# Fitting a minibinder to a phosphate transport regulator

How does a small helical protein hold on to a surface that is oily in the middle and charged around the edges? Nonpolar side chains must fit together closely, while charged groups need water or a partner. That is the problem posed by this helical site on the phosphate transport regulator of Candidatus Methylomirabilis limnetica.

Target sequence: MGRSDGVCRRISREMVALILASAEQVVKAIGDLPRFVGVEEICVEINRLENEADDLYRRAIAGLFEGEQPILEVTKWKEIYELLEGVTDRCEDVANVVETIVLKHA

Starting binder, 64 residues with two helices: DDSLDELEAALKRFPDAVDDLVEAFIDIASSSDDSDDDVDRVVKAAAEVKDAAAEVVDALDNLR

This is the structural model for those sequences.
Amino acid sequence: MGRSDGVCRRISREMVALILASAEQVVKAIGDLPRFVGVEEICVEINRLENEADDLYRRAIAGLFEGEQPILEVTKWKEIYELLEGVTDRCEDVANVVETIVLKHA
Amino acid sequence: DDSLDELEAALKRFPDAVDDLVEAFIDIASSSDDSDDDVDRVVKAAAEVKDAAAEVVDALDNLR
């Protein structure tokens, strides 16, 4: 009982950590944007973190439906995971803007 | 019940803080003018993301 909640809490903390790492890359983009070299590495890192978050989300959702958890608990964690995964998509928007700027300078 | 309310509040704030950070960055990237106010906005938003993340983690630890 408590172990299934512990897994869901751990997964949520991992998703938050991936989002924080992505937010740090957004901040770096402000300082590095005029140079363009560090900017490409920022885009690569944001995309990698988003892929890690997507993989974690997919596994977390699958795990919710494989267990025998009460429907209310499944609904709660599904909503939490969907919300957190959606936040990672916001950071990907930054990578897209950065790539557009770089292409215009080429 | 009460611990769920705390988590819901934290999960409302955390996405908003990240949206603020992303919007601040996009505004700066779209502007022809870089101002000190724009940089301060991003720095402040980043600090709010870190604070909101800590609130989510605390709420997750307090679930009953």
């Amino acid at each position: 009982m408590g172990r299934s909640d512990g897994v869901c809490r751990r997964i949520s903390r991992e998703m938050v950590a991936l989002i924080l790492a992505s937010a740090e890359q957004v901040v770096k983009a402000i300082g590095d944007l005029p140079r363009f070299v560090g900017v490409e590495e920022i885009c690569v890192e944001i995309n990698r973190l988003e892929n890690e978050a997507d993989d974690l989300y997919r596994r977390a959702i699958a795990g919710l439906f494989e267990g025998e958890q009460p429907i209310l608990e499944v609904t709660k964690w599904k909503e939490i995971y969907e919300l957190l995964e959606g936040v990672t998509d916001r950071c990907e928007d930054v990578a897209n803007v950065v790539e557009t700027i770089v292409l215009k300078h080429a | 019940d009460d611990s769920l309310d705390e988590l819901e509040a934290a999960l409302k704030r955390f996405p908003d803080a990240v949206d603020d950070l992303v919007e601040a960055f996009i505004d700066i990237a779209s502007s022809s003018d870089d101002s000190d106010d724009d940089v301060d906005r991003v720095v402040k938003a980043a600090a709010e993301v870190k604070d909101a993340a800590a609130e989510v983690v605390d709420a997750l630890d307090n679930l009953r």

Every structure and outcome here is a computed prediction; nothing is measured at the bench. Each candidate is compared with the parent, the best design so far.

## 1. Leu7, Phe14 and Ala46

Problem: What do Leu7→Val and Phe14→Pro in helix 1 do alongside Ala46→Ser in helix 2?

Solution: The modelled interaction gets weaker, with no reliable placement of the binder. In the parent, Phe14 rests on target Val16, Ile19 and Leu84, while Leu7 and Ala46 only graze target Ile80 and Val27. Proline removes the aromatic ring and can distort a helix, making it a plausible but unproven culprit.

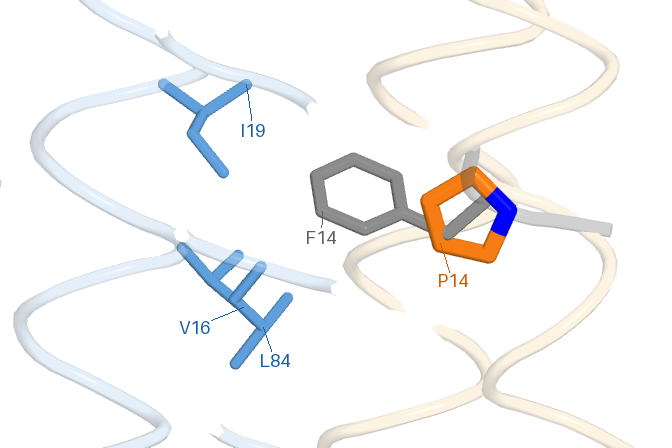
Phe14→Pro, overlaid on the parent's pose, with the old side chain gray, the new one orange and target Val16, Ile19 and Leu84 blue. In every panel, a dashed line is a polar contact in that particular model; the discussion ignores those that don't recur across predictions.

## 2. Pro15

Problem: How does Pro15→Gly, midway along helix 1, fare?

Solution: It is expected to be a far stronger binder and becomes the parent. Proline lies against target Leu83 and Val87, whereas glycine just brushes Val87 and Arg90. However, binder Phe14, Phe25 and Leu63 now reach target Val87, Leu33 and Lys76, respectively. Restoring the backbone NH that proline lacks may let the helix settle better.

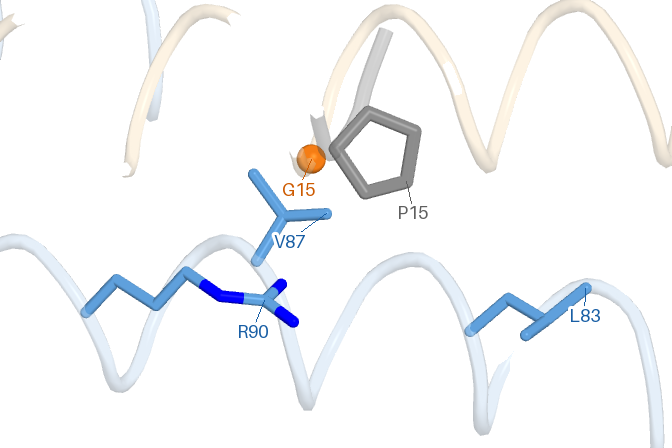
Pro15→Gly beside target Leu83, Val87 and Arg90.

## 3. Leu60

Problem: What follows from Leu60→Ala, late in helix 2?

Solution: The candidate badly underperforms in silico, and its pose is uncertain. Leu60 fits against target Ser12 and Trp77 and hydrogen-bonds to Arg9 through its backbone. Alanine has the same backbone, so the lost nonpolar bulk is the likely cause.

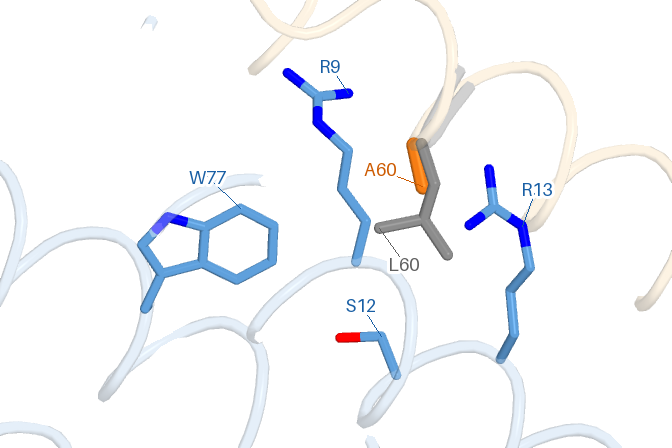
Leu60→Ala, overlaid on the parent's pose, near target Arg9, Ser12 and Trp77.

## 4. Leu7

Problem: What does Leu7→Tyr do early in helix 1?

Solution: By the model, the candidate is less likely to bind. Tyrosine keeps leucine's contact with target Ile80 and adds a hydrogen bond to Ser12. Despite some gains elsewhere, binder Leu60 loses target Trp77 and its bond to Arg9, and binder Ile28 loses target Ile30. Accommodating the ring may disturb more valuable contacts.

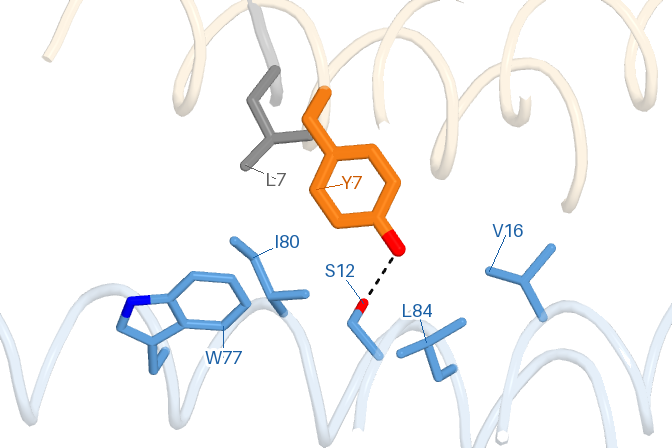
Leu7→Tyr near target Ser12, Trp77 and Ile80.

## 5. Leu11 and Lys50

Problem: What comes of Leu11→Ile in helix 1 with Lys50→Arg in helix 2?

Solution: The modelled interaction strengthens, and both swaps carry forward. Ile11 keeps target Leu83 and Leu84 but gives up Ile80. Where lysine only skims target Leu20, Arg50 lies against it and forms a salt bridge with Glu24. That pairing could explain the gain, though neither swap is tested alone.

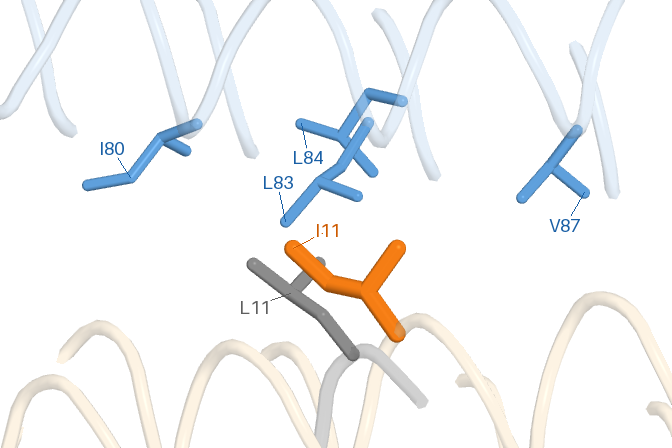
Leu11→Ile among target Ile80, Leu83, Leu84 and Val87.

## 6. Ala29 and Val57

Problem: How do Ala29→Lys in helix 1 and Val57→Asn in helix 2 compare with the parent?

Solution: A weaker binder is expected. Position 29 trades faint contact with target Leu33 and Ile101 for faint contact with Thr100, while position 57 still grazes Arg13 and Val16. Binder Phe25 and Ile26 lose target Ala29 and Val97 as helix 2 gains packing. These mixed shifts single out neither swap.

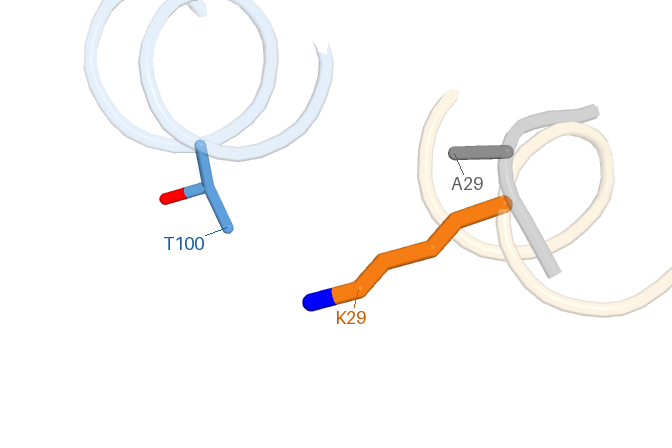
Ala29→Lys near target Thr100, with the parent overlaid on the new pose.

## 7. Leu7, Phe14 and Leu63

Problem: What happens with Leu7→Trp and Phe14→Ile in helix 1, plus Leu63→Trp in the tail?

Solution: The candidate is far less likely to bind, and the model cannot place it convincingly. In the parent, Leu7 meets target Ile80, Phe14 covers Val16, Ile19 and Val87, and Leu63 meets Lys76 and Trp77. All the replacements are hydrophobic, which suggests that shape matters too.

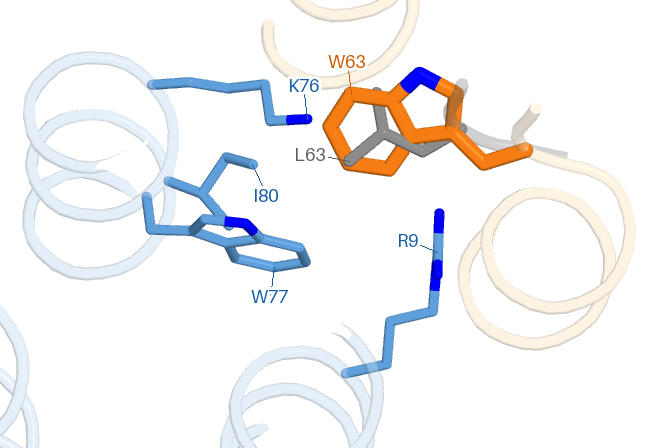
Leu63→Trp, overlaid on the parent's pose, near target Arg9, Lys76 and Trp77.

## 8. Phe25, Ile28 and Ala53

Problem: What is the effect of Phe25→His and Ile28→Leu in helix 1 with Ala53→Gly in helix 2?

Solution: The modelled interaction weakens sharply, leaving no trustworthy pose. The parent's Phe25 and Ile28 share an oily patch around target Ile30 and Leu33, and Ala53 skims Val16 and Leu20. Histidine brings polar atoms to that patch and glycine may loosen helix 2, but their effects cannot be separated.

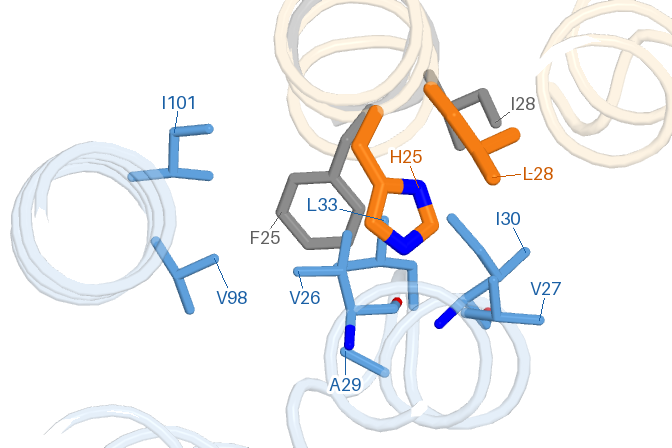
Phe25→His and Ile28→Leu, overlaid on the parent's pose, near target Val26, Ile30, Leu33 and Val98.

## 9. Leu63

Problem: What does Leu63→Trp do by itself?

Solution: It underperforms by a wide margin in silico, so it could suffice to explain candidate 7. Like leucine, tryptophan touches target Lys76 and Trp77 and bonds to Arg9 through its backbone. Binder Arg64 loses a backbone hydrogen bond to target Lys76, and binder Ile11 gains target Ile80. These small changes do not account for so large a drop.

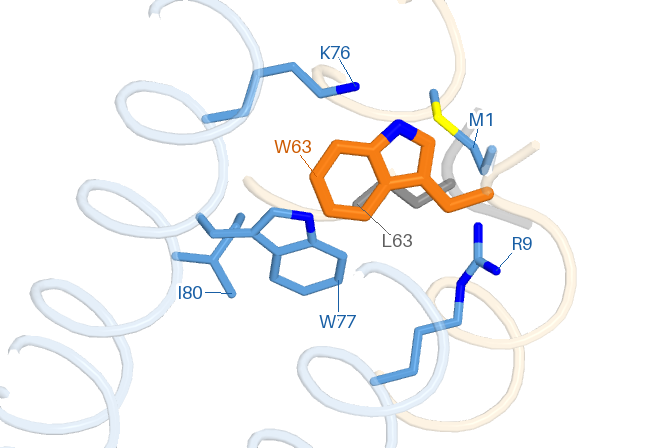
Leu63→Trp beside target Arg9, Lys76 and Trp77.

## 10. Asp16

Problem: Does Asp16→Asn, removing a charge from helix 1, matter?

Solution: The modelled interaction is essentially unchanged, and the parent stays. Aspartate only brushes target Arg90, and asparagine makes no lasting contact, so this charge seems to contribute little.

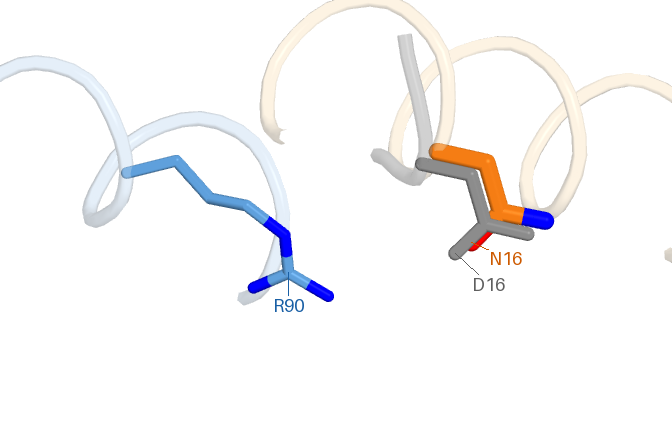
Asp16→Asn near target Arg90.

## 11. Glu8 and Asp34

Problem: What results from Glu8→Lys in helix 1 and Asp34→Val in the connecting loop?

Solution: This candidate is expected to be a stronger binder and takes over as parent. Glu8 puts a negative charge near target Glu79; lysine turns that repulsion into a salt bridge while still lying on Leu83. Val34 merely grazes target Leu33 and Pro34, where aspartate has no steady contact. The charge reversal is the likelier contributor, although it is not isolated.

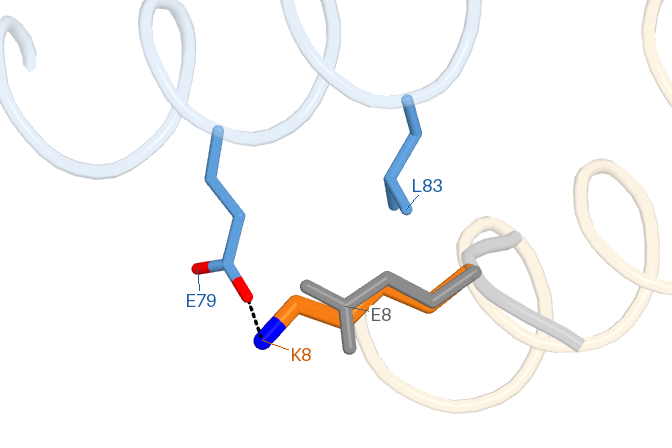
Glu8→Lys beside target Glu79 and Leu83.

## 12. Phe14 and Arg64

Problem: Where do Phe14→Lys in helix 1 and the terminal Arg64→Ala lead?

Solution: They give a much weaker modelled interaction. Lys14 hydrogen-bonds to the backbone of target Val16 and keeps Ile19, but loses phenylalanine's packing on Val16 and Val87. Ala64 exchanges a glancing contact with target Lys76 for a backbone bond to Arg9, and packing around binder Phe25 shifts. Placing a charge among nonpolar residues probably costs more than the new bonds repay.

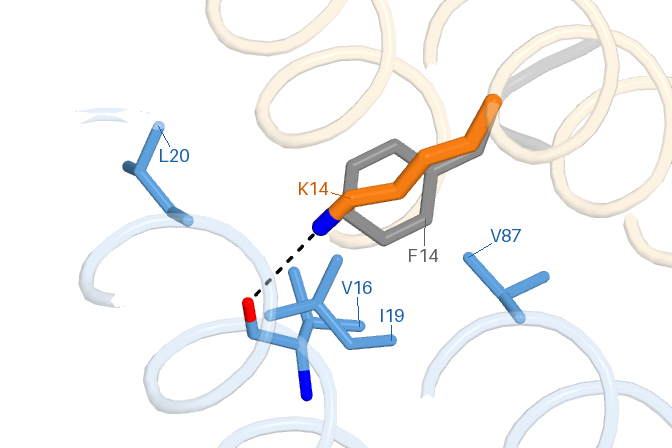
Phe14→Lys among target Val16, Ile19 and Val87.

## 13. Ile11

Problem: How does helix 1 respond to Ile11→Lys?

Solution: By the model, binding becomes far less likely, and no dependable pose emerges. Isoleucine sits on target Leu83 and Leu84. Lysine would probably have to shed water there without a compensating partner.

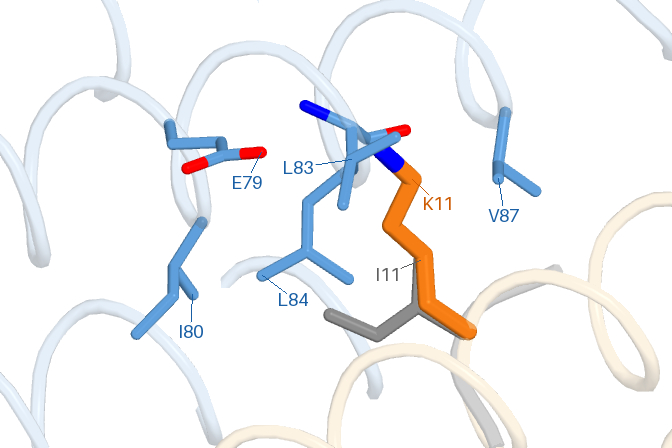
Ile11→Lys, overlaid on the parent's pose, near target Glu79, Leu83 and Leu84.

## 14. Asp33 and Val34

Problem: What do the loop swaps Asp33→Lys and Val34→Ala change?

Solution: The candidate performs about as well in silico, so the parent remains. Position 33 has no steady contact either way, and alanine drops valine's light touch on target Leu33 and Pro34. That touch appears dispensable, which also points toward Lys8 in candidate 11.

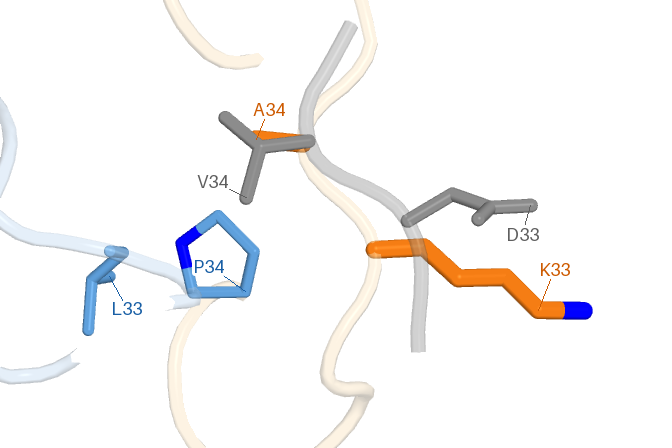
Asp33→Lys and Val34→Ala near target Leu33 and Pro34.

## 15. Val34 and Arg64

Problem: What about Val34→Lys in the loop with Arg64→Glu at the terminus?

Solution: Expected binding hardly moves, and neither swap is kept. Lys34 hydrogen-bonds to the backbone of target Ile30 and Leu33, and Glu64's backbone bonds to target Lys76. Binder Leu21 and Ile28 gain packing, while Arg50 leaves target Leu20. Exposed hydrogen bonds compete with water, which may limit their worth.

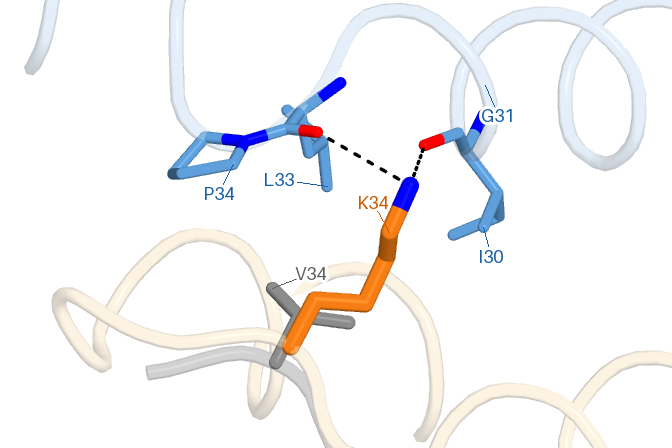
Val34→Lys near target Ile30, Leu33 and Pro34.

## 16. Val22, Phe25 and Val57

Problem: How do Val22→Leu and Phe25→Val in helix 1 combine with Val57→Asn in helix 2?

Solution: The candidate outperforms the parent in silico and replaces it. Leu22 keeps target Val94 and adds Asp93. Val25 gives up the ring's broad reach, including target Val26 and Ile30, keeping Val94 and adding Val97. Asn57 now packs against target Arg13, and binder Phe14, Val18 and Leu21 gain target Leu84, Cys91 and Val94, respectively.

Redistributing bulk may seat helix 1 better. No swap earns sole credit, and Asn57 also appears in the less favorable candidate 6.

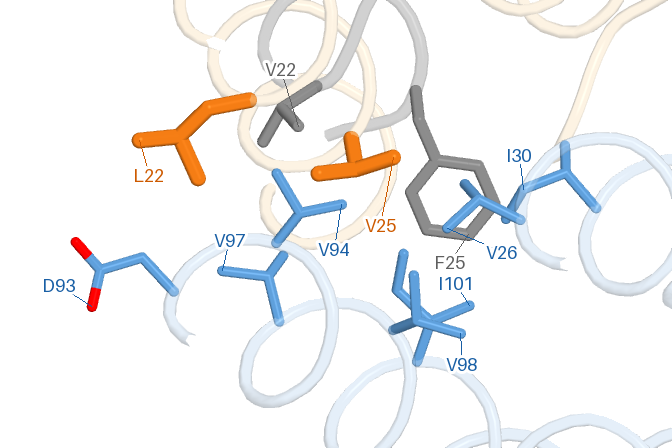
Val22→Leu and Phe25→Val near target Ile30, Asp93, Val94 and Val97.

## 17. Leu7 and Ile26

Problem: What do Leu7→Met and Ile26→Leu do in helix 1?

Solution: The modelled interaction holds level, and the parent stays. Position 7 still meets target Ile80, and position 26 still meets Val97. Nonpolar side chains of similar size seem interchangeable here.

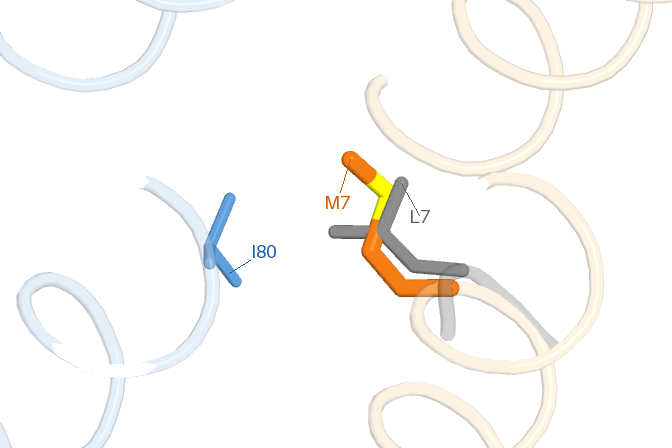
Leu7→Met beside target Ile80.

## 18. Ala46 and Ala53

Problem: How does helix 2 take Ala46→Ser with Ala53→Val?

Solution: The candidate is about as likely to bind, by the model, and is not adopted. Ser46 remains marginal, near target Ala23, Glu24 and Val27. Val53 adds target Val16 to Leu20, but binder Val49, Arg50 and Val56 lose packing, so gains and losses may cancel.

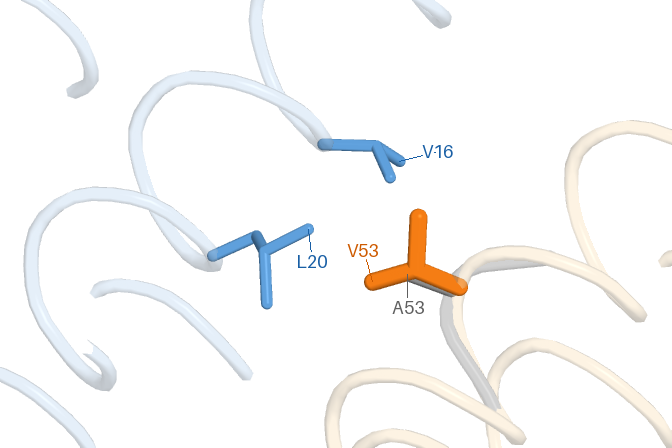
Ala53→Val beside target Val16 and Leu20.

## 19. Leu4 and Gly15

Problem: What comes of Leu4→Asp and Gly15→Gln in helix 1?

Solution: Expected binding is much the same, and the parent stands. Asp4 keeps target Lys76 but loses Ile80. Gln15 reaches past glycine's faint contacts to lie on target Val87 and hydrogen-bond to Gly86's backbone. This tolerance suggests that candidate 2 benefits from losing proline more than from glycine's small size.

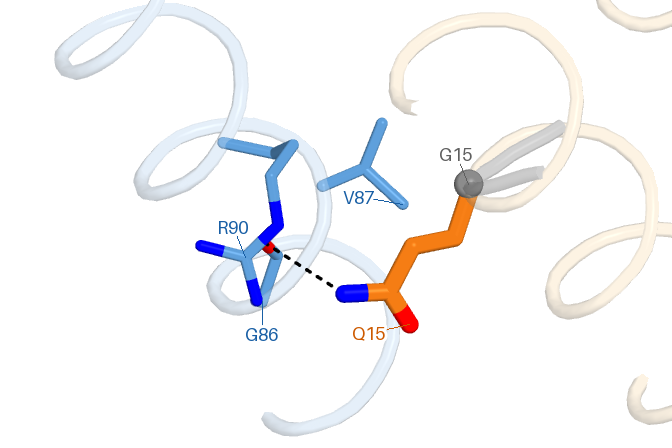
Gly15→Gln near target Gly86, Val87 and Arg90.

## What this target wants

The best design is candidate 16, which has a confidently predicted interface and is expected to be a far stronger binder than the start. It carries Glu8→Lys, Leu11→Ile, Pro15→Gly, Val22→Leu, Phe25→Val, Asp34→Val, Lys50→Arg and Val57→Asn.

Final sequence: DDSLDELKAAIKRFGDAVDDLLEAVIDIASSSDVSDDDVDRVVKAAAEVRDAAAEVNDALDNLR

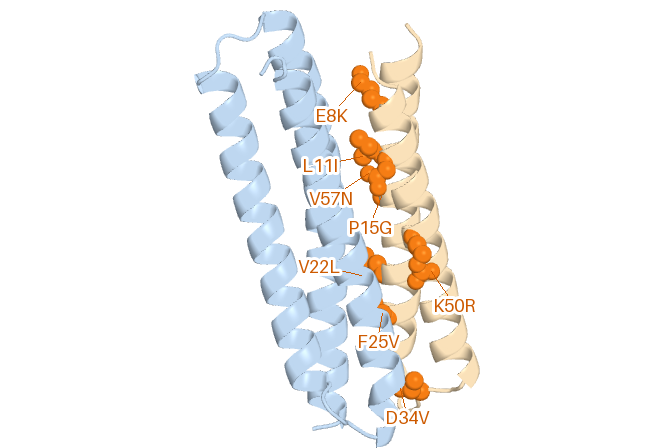
The final complex, with the target pale blue, the binder pale orange and side chains that differ from the start as orange spheres.

The predictions favor a nonpolar stripe along binder helix 1. Leucine or methionine at position 7 meets target Ile80, Ile11 covers target Leu83 and Leu84, and Phe14 spans target Val16, Ile19, Leu84 and Val87. Binder Val18, Leu21, Leu22 and Val25 extend the stripe toward target Val94 and Val97. At the binder's far end, leucines at 60 and 63 suit the patch around target Trp77, with their backbones bonding to Arg9.

At the rim, the favored design matches charges: binder Lys8 with target Glu79, Arg50 with Glu24, Asp19 with Arg90, and Asp61 with Arg13. Binder positions 16, 33 and 34 appear permissive.

The predictions disfavor proline at binder position 15, lysine at 11, tyrosine at 7, alanine at 60 and tryptophan at 63. Replacing Phe14 also looks risky, though it is only tried alongside other swaps. Overall, they favor well-fitted nonpolar packing bordered by complementary charges, and offer little for extra hydrogen bonds that come at the expense of that packing.